# Reviewing a minibinder for an acyl-homoserine-lactone synthase

The surface this binder covers is made of a short helix, neighbouring strands and several loops, with hydrophobic side chains lying among charged ones. It belongs to the acyl-homoserine-lactone synthase of Rhizobiales bacterium UBA3134, and the sequence used may be one domain of that protein. Every structure and binding outcome here comes from computation, and none from measurement.

Target: MIHVVTKANRAIYQEQMEEQFHIRHDIYVKQRKWMDLDRPDGREIDQFDNDDATYLLMLEDNRVIGGSRFVPTIKPHLMSEVFAFLANVRGVQRGHDIVEWTRIFIVPEKRSVFNLKKMYAGVLEYCLNEGFNTITIVMETWWIPRFLELGWDVIPLGEPMMHDNMEIIAVMVNI

Starting binder: MSKKEEKEVFNDEFLKNKRKLFKAYDEGDKKEFRKAFRKIIKAAFKLPNFSFSGGYQEFLKKFQ

Predicted starting complex, target first:
Amino acid sequence: MIHVVTKANRAIYQEQMEEQFHIRHDIYVKQRKWMDLDRPDGREIDQFDNDDATYLLMLEDNRVIGGSRFVPTIKPHLMSEVFAFLANVRGVQRGHDIVEWTRIFIVPEKRSVFNLKKMYAGVLEYCLNEGFNTITIVMETWWIPRFLELGWDVIPLGEPMMHDNMEIIAVMVNI
Amino acid sequence: MSKKEEKEVFNDEFLKNKRKLFKAYDEGDKKEFRKAFRKIIKAAFKLPNFSFSGGYQEFLKKFQ
């Protein structure tokens, strides 16, 4: 089941919020070797984990099995502050109806077509409920076929680049 | 080059590289995937409305 966690209700999800920070450390620091994100407390937290962030947490028996972070594009966000060079052709997209989707994960033991589709359905429902028409993402190019298989149109904002042995690209998706 | 000729060249190049892209994806071949992907993107930025979408025919609709 997907739970929407904002500043307003974050206290009732405190255990799950800590869990997702540790899962993010396992994925982005330990597995992907993004060492600039390493912290001594075993949590992965950056400057965009703030009061304006919304988290979609996929829970099973109150345990986090998947997650996503959404940040407003009208404020400083990951693409605008860290990866603006990836939007070199079409520019960083900003708007009240444009949200940035980051930190997308499903834990390895729960990866399935069913759980992937549930994650995407939850993201779509969230965007519709909040009035978001467009999502921006910095992602590995290898994941693009998965979005296409689910019927999503992916619009590149610039050329792909190699970053830490991964080929990444900035994209937008119109809902 | 006329709009018709540009469309035909783009369609041939896109179709060729799309086949290579999905073959590489199905085989788990990231090197060949990236090679095909970069060729598709290079061609796509000649067009202001390009998106990756479900199929070749869906892509062509964006020129109409």
């Amino acid at each position: 089941m997907i739970h929407v966690v904002t500043k307003a209700n974050r206290a009732i999800y405190q255990e799950q919020m800590e869990e997702q920070f540790h899962i993010r450390h396992d994925i982005y620091v330990k597995q992907r070797k993004w060492m600039d994100l390493d912290r001594p407390d075993g949590r992965e937290i950056d400057q965009f984990d703030n009061d304006d962030a919304t988290y979609l947490l996929m829970l099973e028996d109150n345990r986090v099995i998947g997650g996503s972070r959404f940040v407003p594009t009208i404020k400083p966000h990951l693409m605008s502050e860290v990866f603006a060079f990836l939007a070199n052709v079409r520019g960083v997209q900003r708007g009240h109806d444009i949200v940035e989707w980051t930190r997308i994960f499903i834990v390895p033991e729960k990866r399935s077509v069913f759980n992937l589709k549930k994650m995407y359905a939850g993201v779509l429902e969230y965007c519709l409920n909040e009035g978001f028409n467009t999502i921006t993402i910095v992602m590995e190019t290898w994941w693009i076929p998965r979005f296409l298989e689910l019927g999503w149109d992916v619009i590149p904002l610039g050329e792909p680049m190699m970053h830490d042995n991964m080929e990444i690209i900035a994209v937008m998706v119109n809902i | 080059m006329s709009k018709k000729e540009e469309k035909e060249v783009f369609n041939d190049e896109f179709l060729k590289n799309k086949r290579k892209l999905f073959k590489a994806y199905d085989e788990g071949d990231k090197k060949e995937f990236r090679k095909a992907f970069r060729k598709i993107i290079k061609a796509a930025f000649k067009l202001p409305n390009f998106s990756f979408s479900g199929g070749y025919q869906e892509f062509l609709k964006k020129f109409q």

The binder has 64 residues and meets the target through helix 2, helix 3, a loop and helix 4. Below, residues numbered up to 64 are the binder's, and those from 89 upward are the target's. Each mutant is made from the running best, initially the starting binder, and is compared with it.

## The target's helix and adjoining strands

The first mutant changes Phe33 to Met and Phe52 to Arg, and is predicted to bind far worse. It has no reliable placement on the target, so its new contacts are unknown. In the starting binder, Phe33 rests on Thr141, Trp142 and Pro145. Phe52 covers Ile144, Leu148 and Val154, and also forms a backbone-to-backbone hydrogen bond with Val154. A charged arginine plausibly suits that hydrophobic patch poorly, though either mutation could contribute.

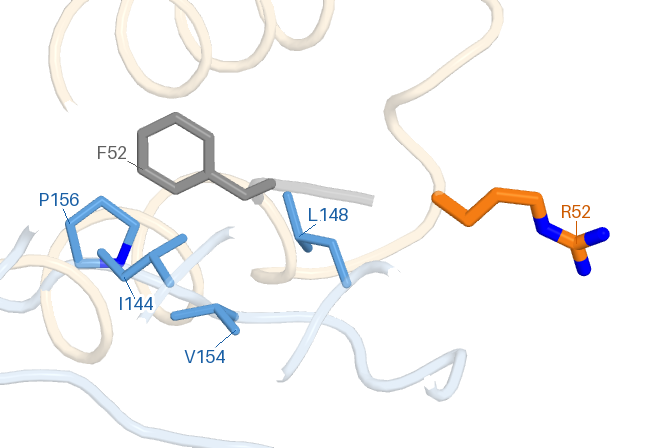
Phe52 to Arg, laid onto the earlier pose near Ile144, Leu148 and Val154, with the old side chain in gray, the new one in orange and target residues in blue. Each close-up shows one of several predicted models, with close polar atoms joined by dashes; only those that persist from model to model count as bonds in the text.

With Tyr25 to Arg and Lys30 to Pro, the binder scores below the running best. Arg25 keeps the tyrosine's contacts with Trp142 and Pro145 and adds a salt bridge to Glu149. Pro30, however, gives up the lysine's salt bridge to Glu140 and only grazes Trp142, while Arg34 loses contact with Met162. Proline also tends to disturb helices, and the new ion pair apparently does not cover these costs.

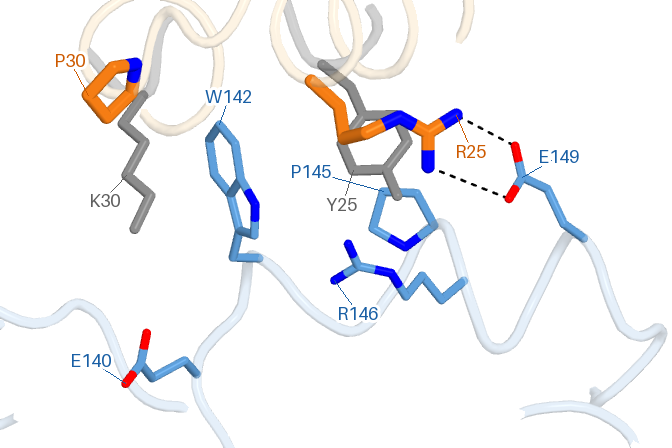
Tyr25 to Arg and Lys30 to Pro, near Glu140, Trp142, Pro145 and Glu149.

Changing Phe37 to Tyr and Phe50 to Tyr is predicted to be strongly deleterious, and leaves the binder's position uncertain. Phe37 normally sits among Thr141, Ile144, Pro160 and Ile169. Phe50 lies against Pro156 and hydrogen-bonds to Arg90 through the backbone. Each mutation adds only a hydroxyl, but that group needs room and a polar partner, which the mostly hydrophobic surroundings of position 37 may not offer.

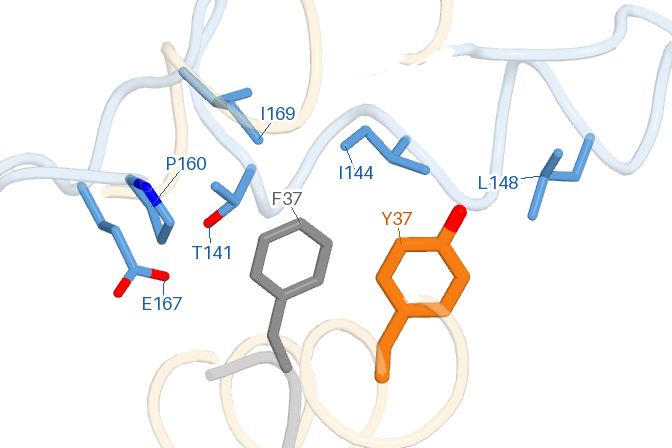
Phe37 to Tyr, laid onto the earlier pose among Thr141, Ile144, Pro160 and Ile169.

A mutant combining Tyr25 to Trp, Pro48 to Arg and Ser51 to Met is predicted to bind worse. The larger ring at 25 keeps Trp142 and Pro145, reaches Arg146 and Glu149, and hydrogen-bonds to the backbone of Trp142. Met51 adds Asp153 to the serine's contact with Ile155. But Arg48 has no lasting contact where proline had a backbone hydrogen bond to Arg90, and Phe50 lets go of both Arg90 and Pro156. Loosening the binder's loop may outweigh the gains.

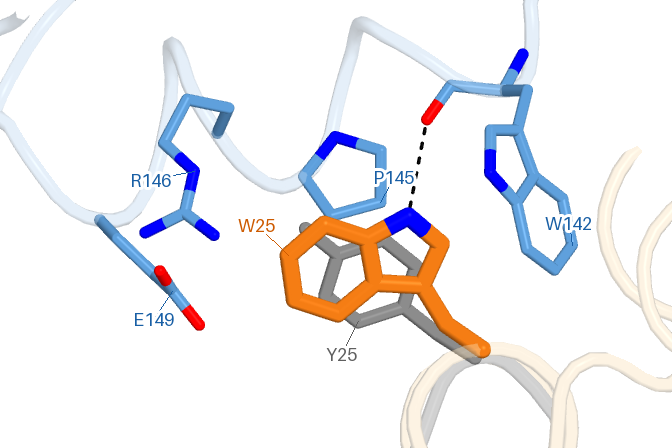
Tyr25 to Trp, beside Trp142, Pro145, Arg146 and Glu149.

Together, Phe22 to Leu, Ile41 to Leu and Phe50 to Met score far below the running best, with no dependable model of the complex. The original residues all rest on target prolines: Phe22 on Pro145, Ile41 on Pro156 and Pro160, and Phe50 on Pro156. The replacements are all hydrophobic too, which suggests that shape matters at one or more of these positions.

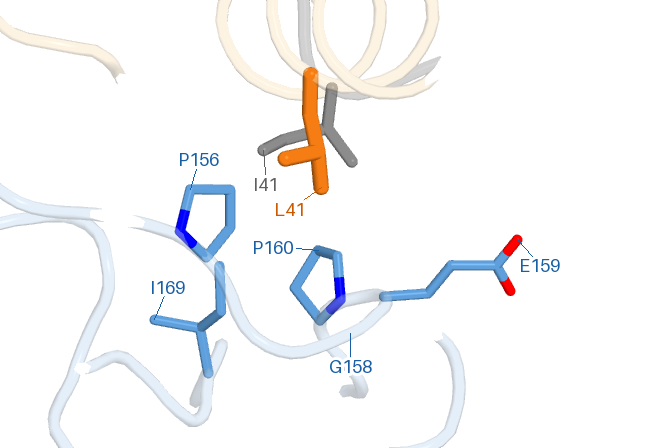
Ile41 to Leu, near Pro156, Pro160 and Ile169.

## Helix 3 and the binder's loop

Predicted binding is far worse after changing Phe33 to Glu and Arg34 to Asn, and the mutant cannot be placed with confidence. Glutamate puts a negative charge where a ring covered Trp142 and Pro145, not far from the acidic Glu140. Asparagine is probably too short to lie along Met162 and Glu167 as the arginine does.

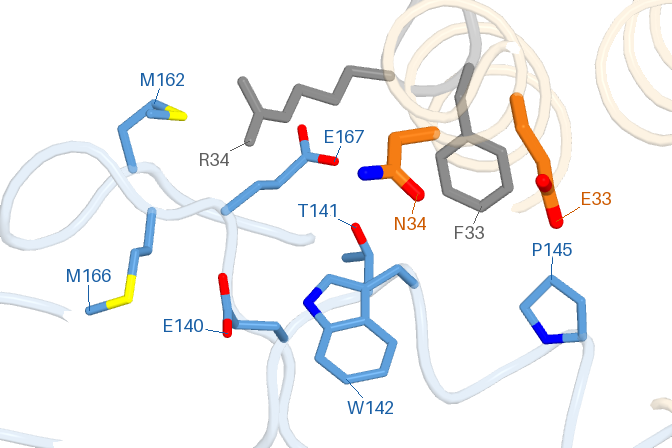
Phe33 to Glu and Arg34 to Asn, near Glu140, Trp142, Pro145, Met162 and Glu167.

Pairing Tyr25 to Arg with Ser51 to Glu is predicted to be highly deleterious. No credible binding arrangement emerges. Arg25 still allowed a docked complex in the second mutant, so some suspicion falls on Glu51. It replaces a small side chain touching Ile155 with a negative one that could repel Asp153, although neither mutation is tested alone.

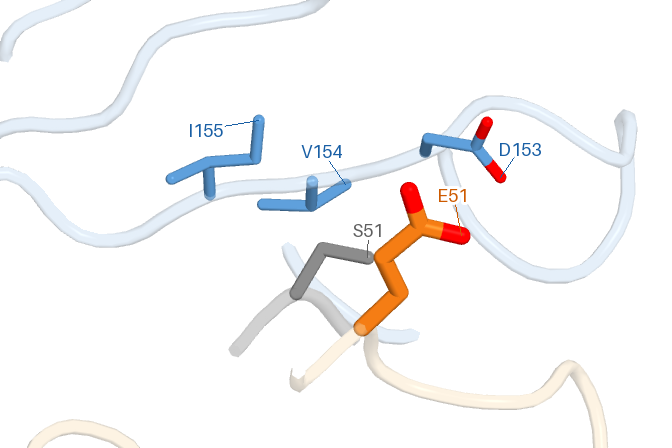
Ser51 to Glu, beside Asp153, Val154 and Ile155.

The next mutant takes Phe33 to Tyr and Gly54 to Lys, and scores far below the running best, again without a trustworthy docked structure. The added hydroxyl may fit badly against Thr141, Trp142 and Pro145. Gly54 only brushes Asp153, so the contacts say little about what lysine does there.

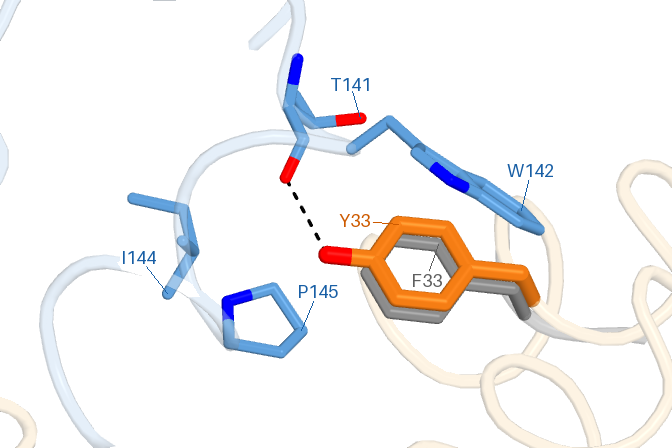
Phe33 to Tyr, near Thr141, Trp142 and Pro145.

With Phe33 to Met, Arg34 to Lys and Phe45 to Ile, the binder is predicted to bind far worse, and its placement is unresolved. Lysine keeps the charge at 34 but lacks arginine's broad, flat tip. Isoleucine, branched close to the backbone, replaces a ring that spans Val89, Arg90, Pro156, Gly158 and Glu159. Every mutant that removes Phe33 has fared very badly, which points to that ring without isolating it.

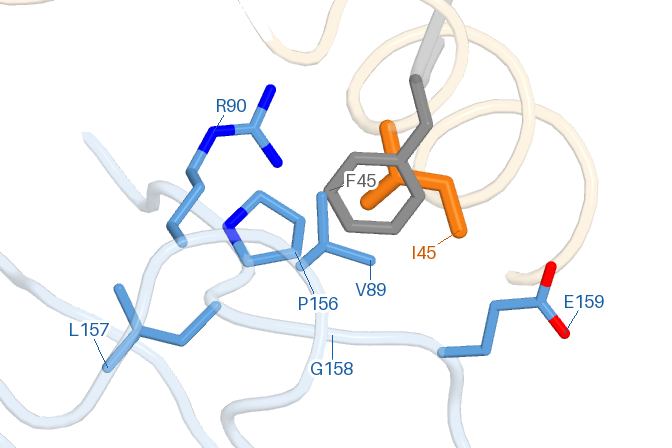
Phe45 to Ile, near Val89, Arg90, Pro156, Gly158 and Glu159.

Changing Glu8 to Lys, Phe45 to Leu and Phe63 to Asn is predicted to be beneficial, and this mutant becomes the running best. Leu45 touches the same five target residues as the phenylalanine, while positions 8 and 63 make no stable contact before or after. Elsewhere, Ile41 reaches Ile169, and backbone hydrogen bonds form from Ala44 to Arg90 and from Tyr56 to Glu149. Pro48 and Phe50 lose their bonds to Arg90, and Phe22 eases off Pro145. The smaller leucine may let helix 3 settle differently, but the other two mutations could act through the binder's fold or charge.

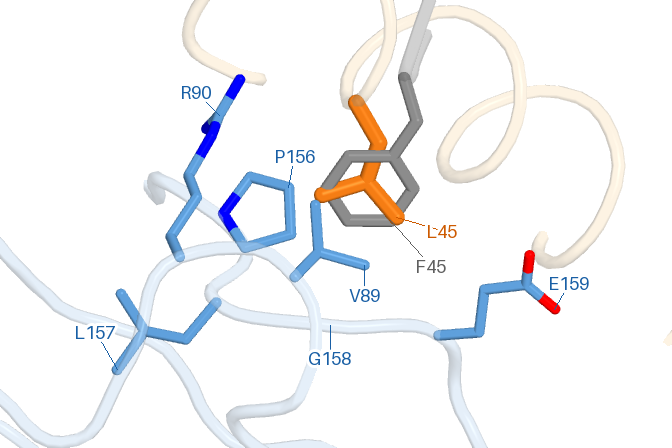
Phe45 to Leu, among Val89, Arg90, Pro156, Gly158 and Glu159.

## Helices 2 and 4

Adding Lys18 to Phe and Phe22 to Met gives a mutant that scores above the running best, and both mutations carry forward. Phe18 lightly touches Leu148, where lysine made no steady contact. The flexible Met22 sits against Pro145, whereas the ring only skimmed Pro145 and Leu148. Arg34 gains a salt bridge to Glu140 and a hydrogen bond to the backbone of Asn165, and Phe50 packs against Pro156. The new Ala44 and Tyr56 bonds disappear, as does the contact of Leu45 with Arg90. A closer hydrophobic fit along the target's helix is a reasonable explanation.

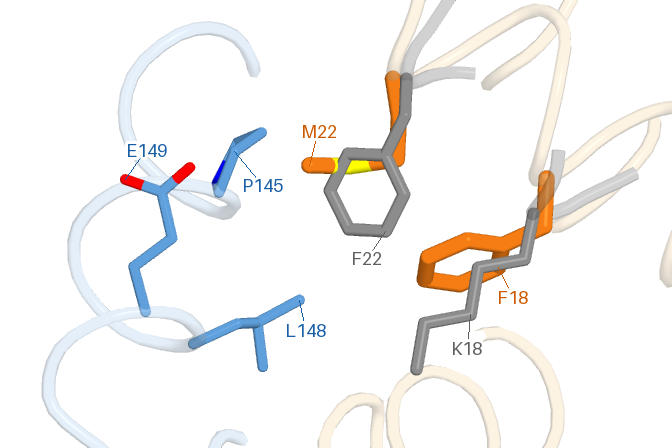
Lys18 to Phe and Phe22 to Met, near Pro145, Leu148 and Glu149.

The mutant with Gly54 to Met and Gly55 to Val is predicted to bind better and takes over as the running best. Neither position holds a contact with the target before or after, and Ser53 loses a hydrogen bond to the backbone of Val154, so the contacts do not explain the gain. Replacing two flexible glycines might steady helix 4.

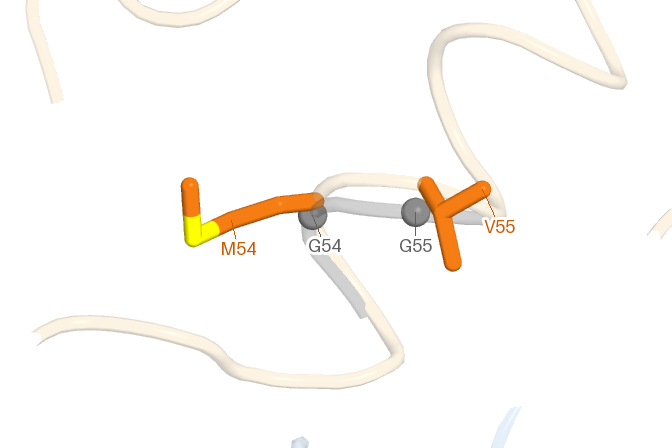
Gly54 to Met and Gly55 to Val, with no target residue close enough to be drawn.

## The strand around Val154

Substituting Phe50 to Trp and Phe52 to Met is predicted to be strongly deleterious. Trp50 leaves Pro156 and makes only glancing contact with Arg90 and Ile155. Met52 keeps Leu148, Val154 and the backbone hydrogen bond, but misses Ile144 and Pro156, both covered by phenylalanine in the running best. Arg34 also loses its salt bridge to Glu140. Phe18 packs on Leu148, Ile41 reaches Ile169 and Tyr25 bonds to Arg146, yet these gains apparently cannot offset the thinner hydrophobic packing.

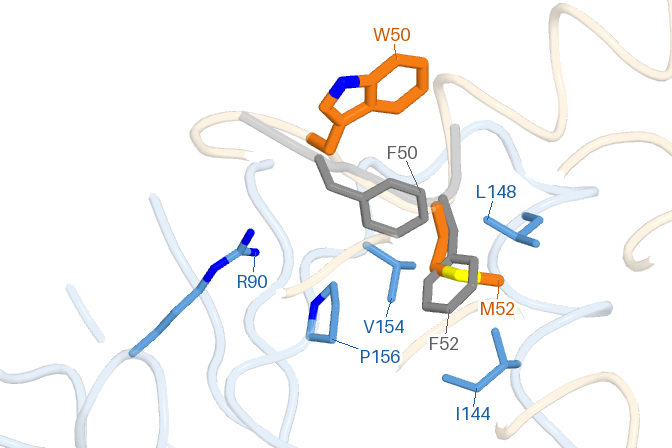
Phe50 to Trp and Phe52 to Met, near Arg90, Ile144, Leu148, Val154 and Pro156.

Reverting Leu45 to Phe while changing Phe52 to Leu scores below the running best. Phe45 adds Arg90 and Leu157 to its contacts, and Leu52 keeps all the partners of the ring it replaces. Arg34, though, loses its links to Glu140 and Asn165. The local contacts do not account for the decline, although leucine may fill the patch at 52 less completely.

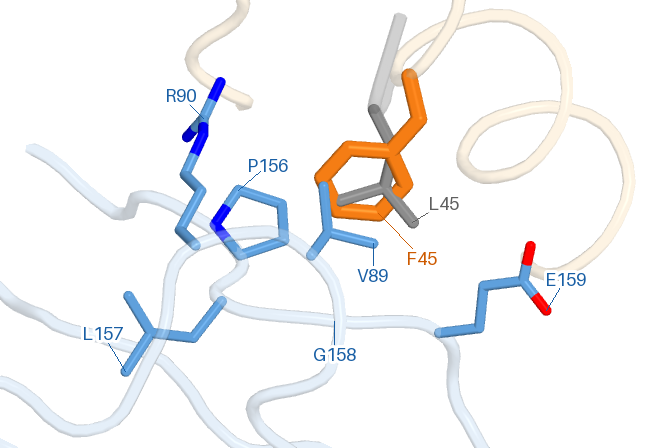
Leu45 to Phe, near Val89, Arg90, Pro156, Leu157 and Glu159.

## The face around Trp142 and Pro160

A mutant carrying Met22 to Phe, Tyr25 to Leu and Lys30 to Ser is predicted to bind far worse. Phe22 and Leu25 both touch Pro145, but Leu25 no longer reaches Trp142. The short Ser30 loses both Trp142 and the Glu140 salt bridge, and Arg34 parts from Glu140 and Asn165. Binder Asp26 no longer lies near the like-charged Glu149, but that relief seems small beside the losses.

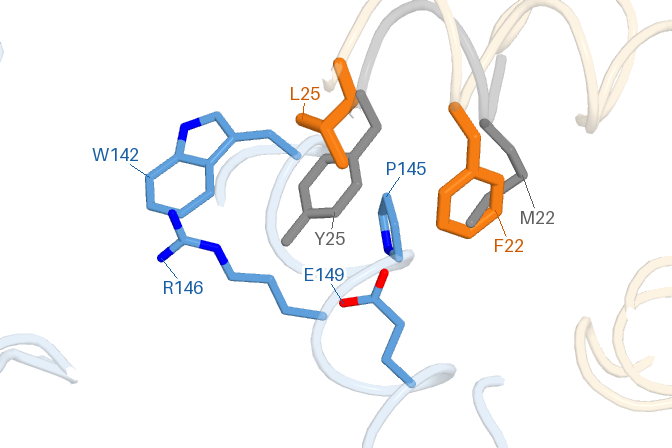
Met22 to Phe and Tyr25 to Leu, near Trp142, Pro145, Arg146 and Glu149.

Making only Tyr25 to Leu and Lys30 to Ser also scores below the running best, though by less. Leu25 lies on Pro145 and Arg146, and the same links to Trp142, Glu140 and Asn165 are missing. This mutant differs from the previous one only at position 22, so the comparison favors methionine over phenylalanine there, at least in this background.

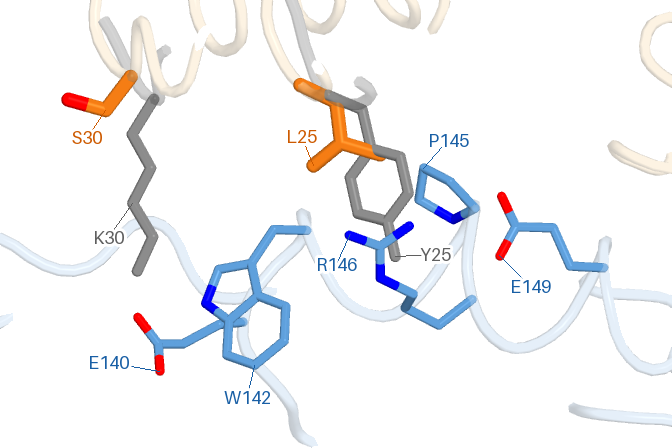
Tyr25 to Leu and Lys30 to Ser, near Glu140, Trp142, Pro145 and Arg146.

The combination of Phe18 to Ala, Phe37 to Tyr and Ile41 to Phe is predicted to be severely deleterious, and yields no convincing complex. Alanine removes a ring that only lightly touched Leu148. The other two mutations add bulk to neighbouring side chains that both rest on Pro160, so crowding is plausible. Both mutants containing Tyr37 fare very badly, though each has other changes.

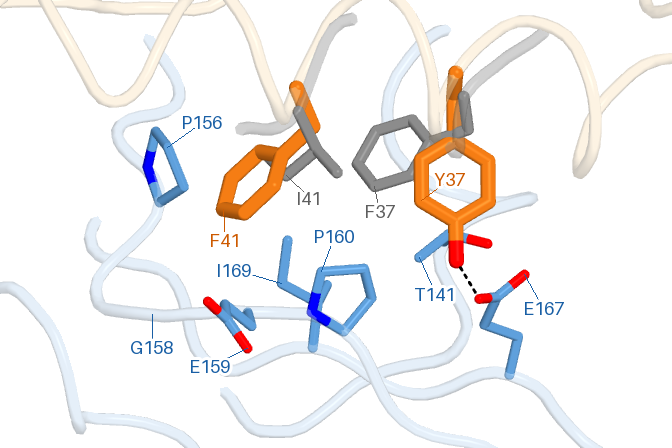
Phe37 to Tyr and Ile41 to Phe, near Thr141, Pro156, Pro160 and Ile169.

## What the target wants from a binder

The best design overall carries Glu8 to Lys, Lys18 to Phe, Phe22 to Met, Phe45 to Leu, Gly54 to Met, Gly55 to Val and Phe63 to Asn. It is predicted to bind far better than the starting binder, and its interface is modelled with confidence.

Final binder: MSKKEEKKVFNDEFLKNFRKLMKAYDEGDKKEFRKAFRKIIKAALKLPNFSFSMVYQEFLKKNQ

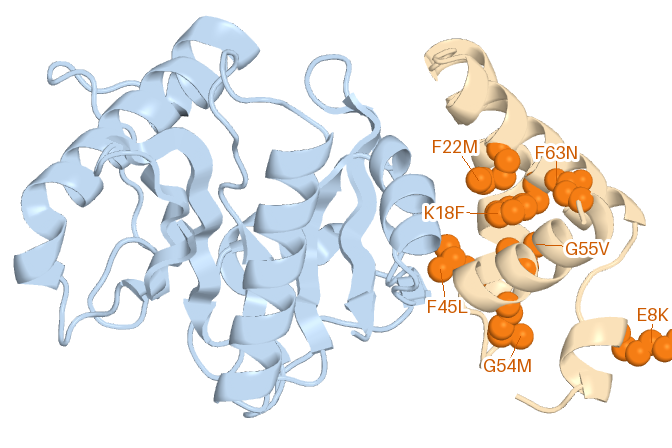
The whole final complex, with the target in pale blue, the binder in pale orange and the side chains that differ from the start as orange spheres.

The predictions favor a hydrophobic centre built from binder Phe33 on Trp142 and Pro145, Phe37 between Ile144 and Ile169, and Phe52 over Ile144, Leu148, Val154 and Pro156, with its backbone bonded to Val154. Ile41 and Phe50 complete the cover of Pro156. Around that centre, they favor Tyr25 on Trp142, a flexible methionine at 22 and leucine at 45, along with Phe18 near Leu148 and residues other than glycine at 54 and 55.

At the acidic edge, they favor long, positive side chains: Lys30 and Arg34 pair with Glu140, and Arg38 with Glu167. They disfavor mutants that put charges or hydroxyls into the hydrophobic centre, enlarge residues 37 and 41, shorten residue 30, or pull the binder's loop off Pro156. Because the mutations come in groups, most of these single-position preferences remain inferences.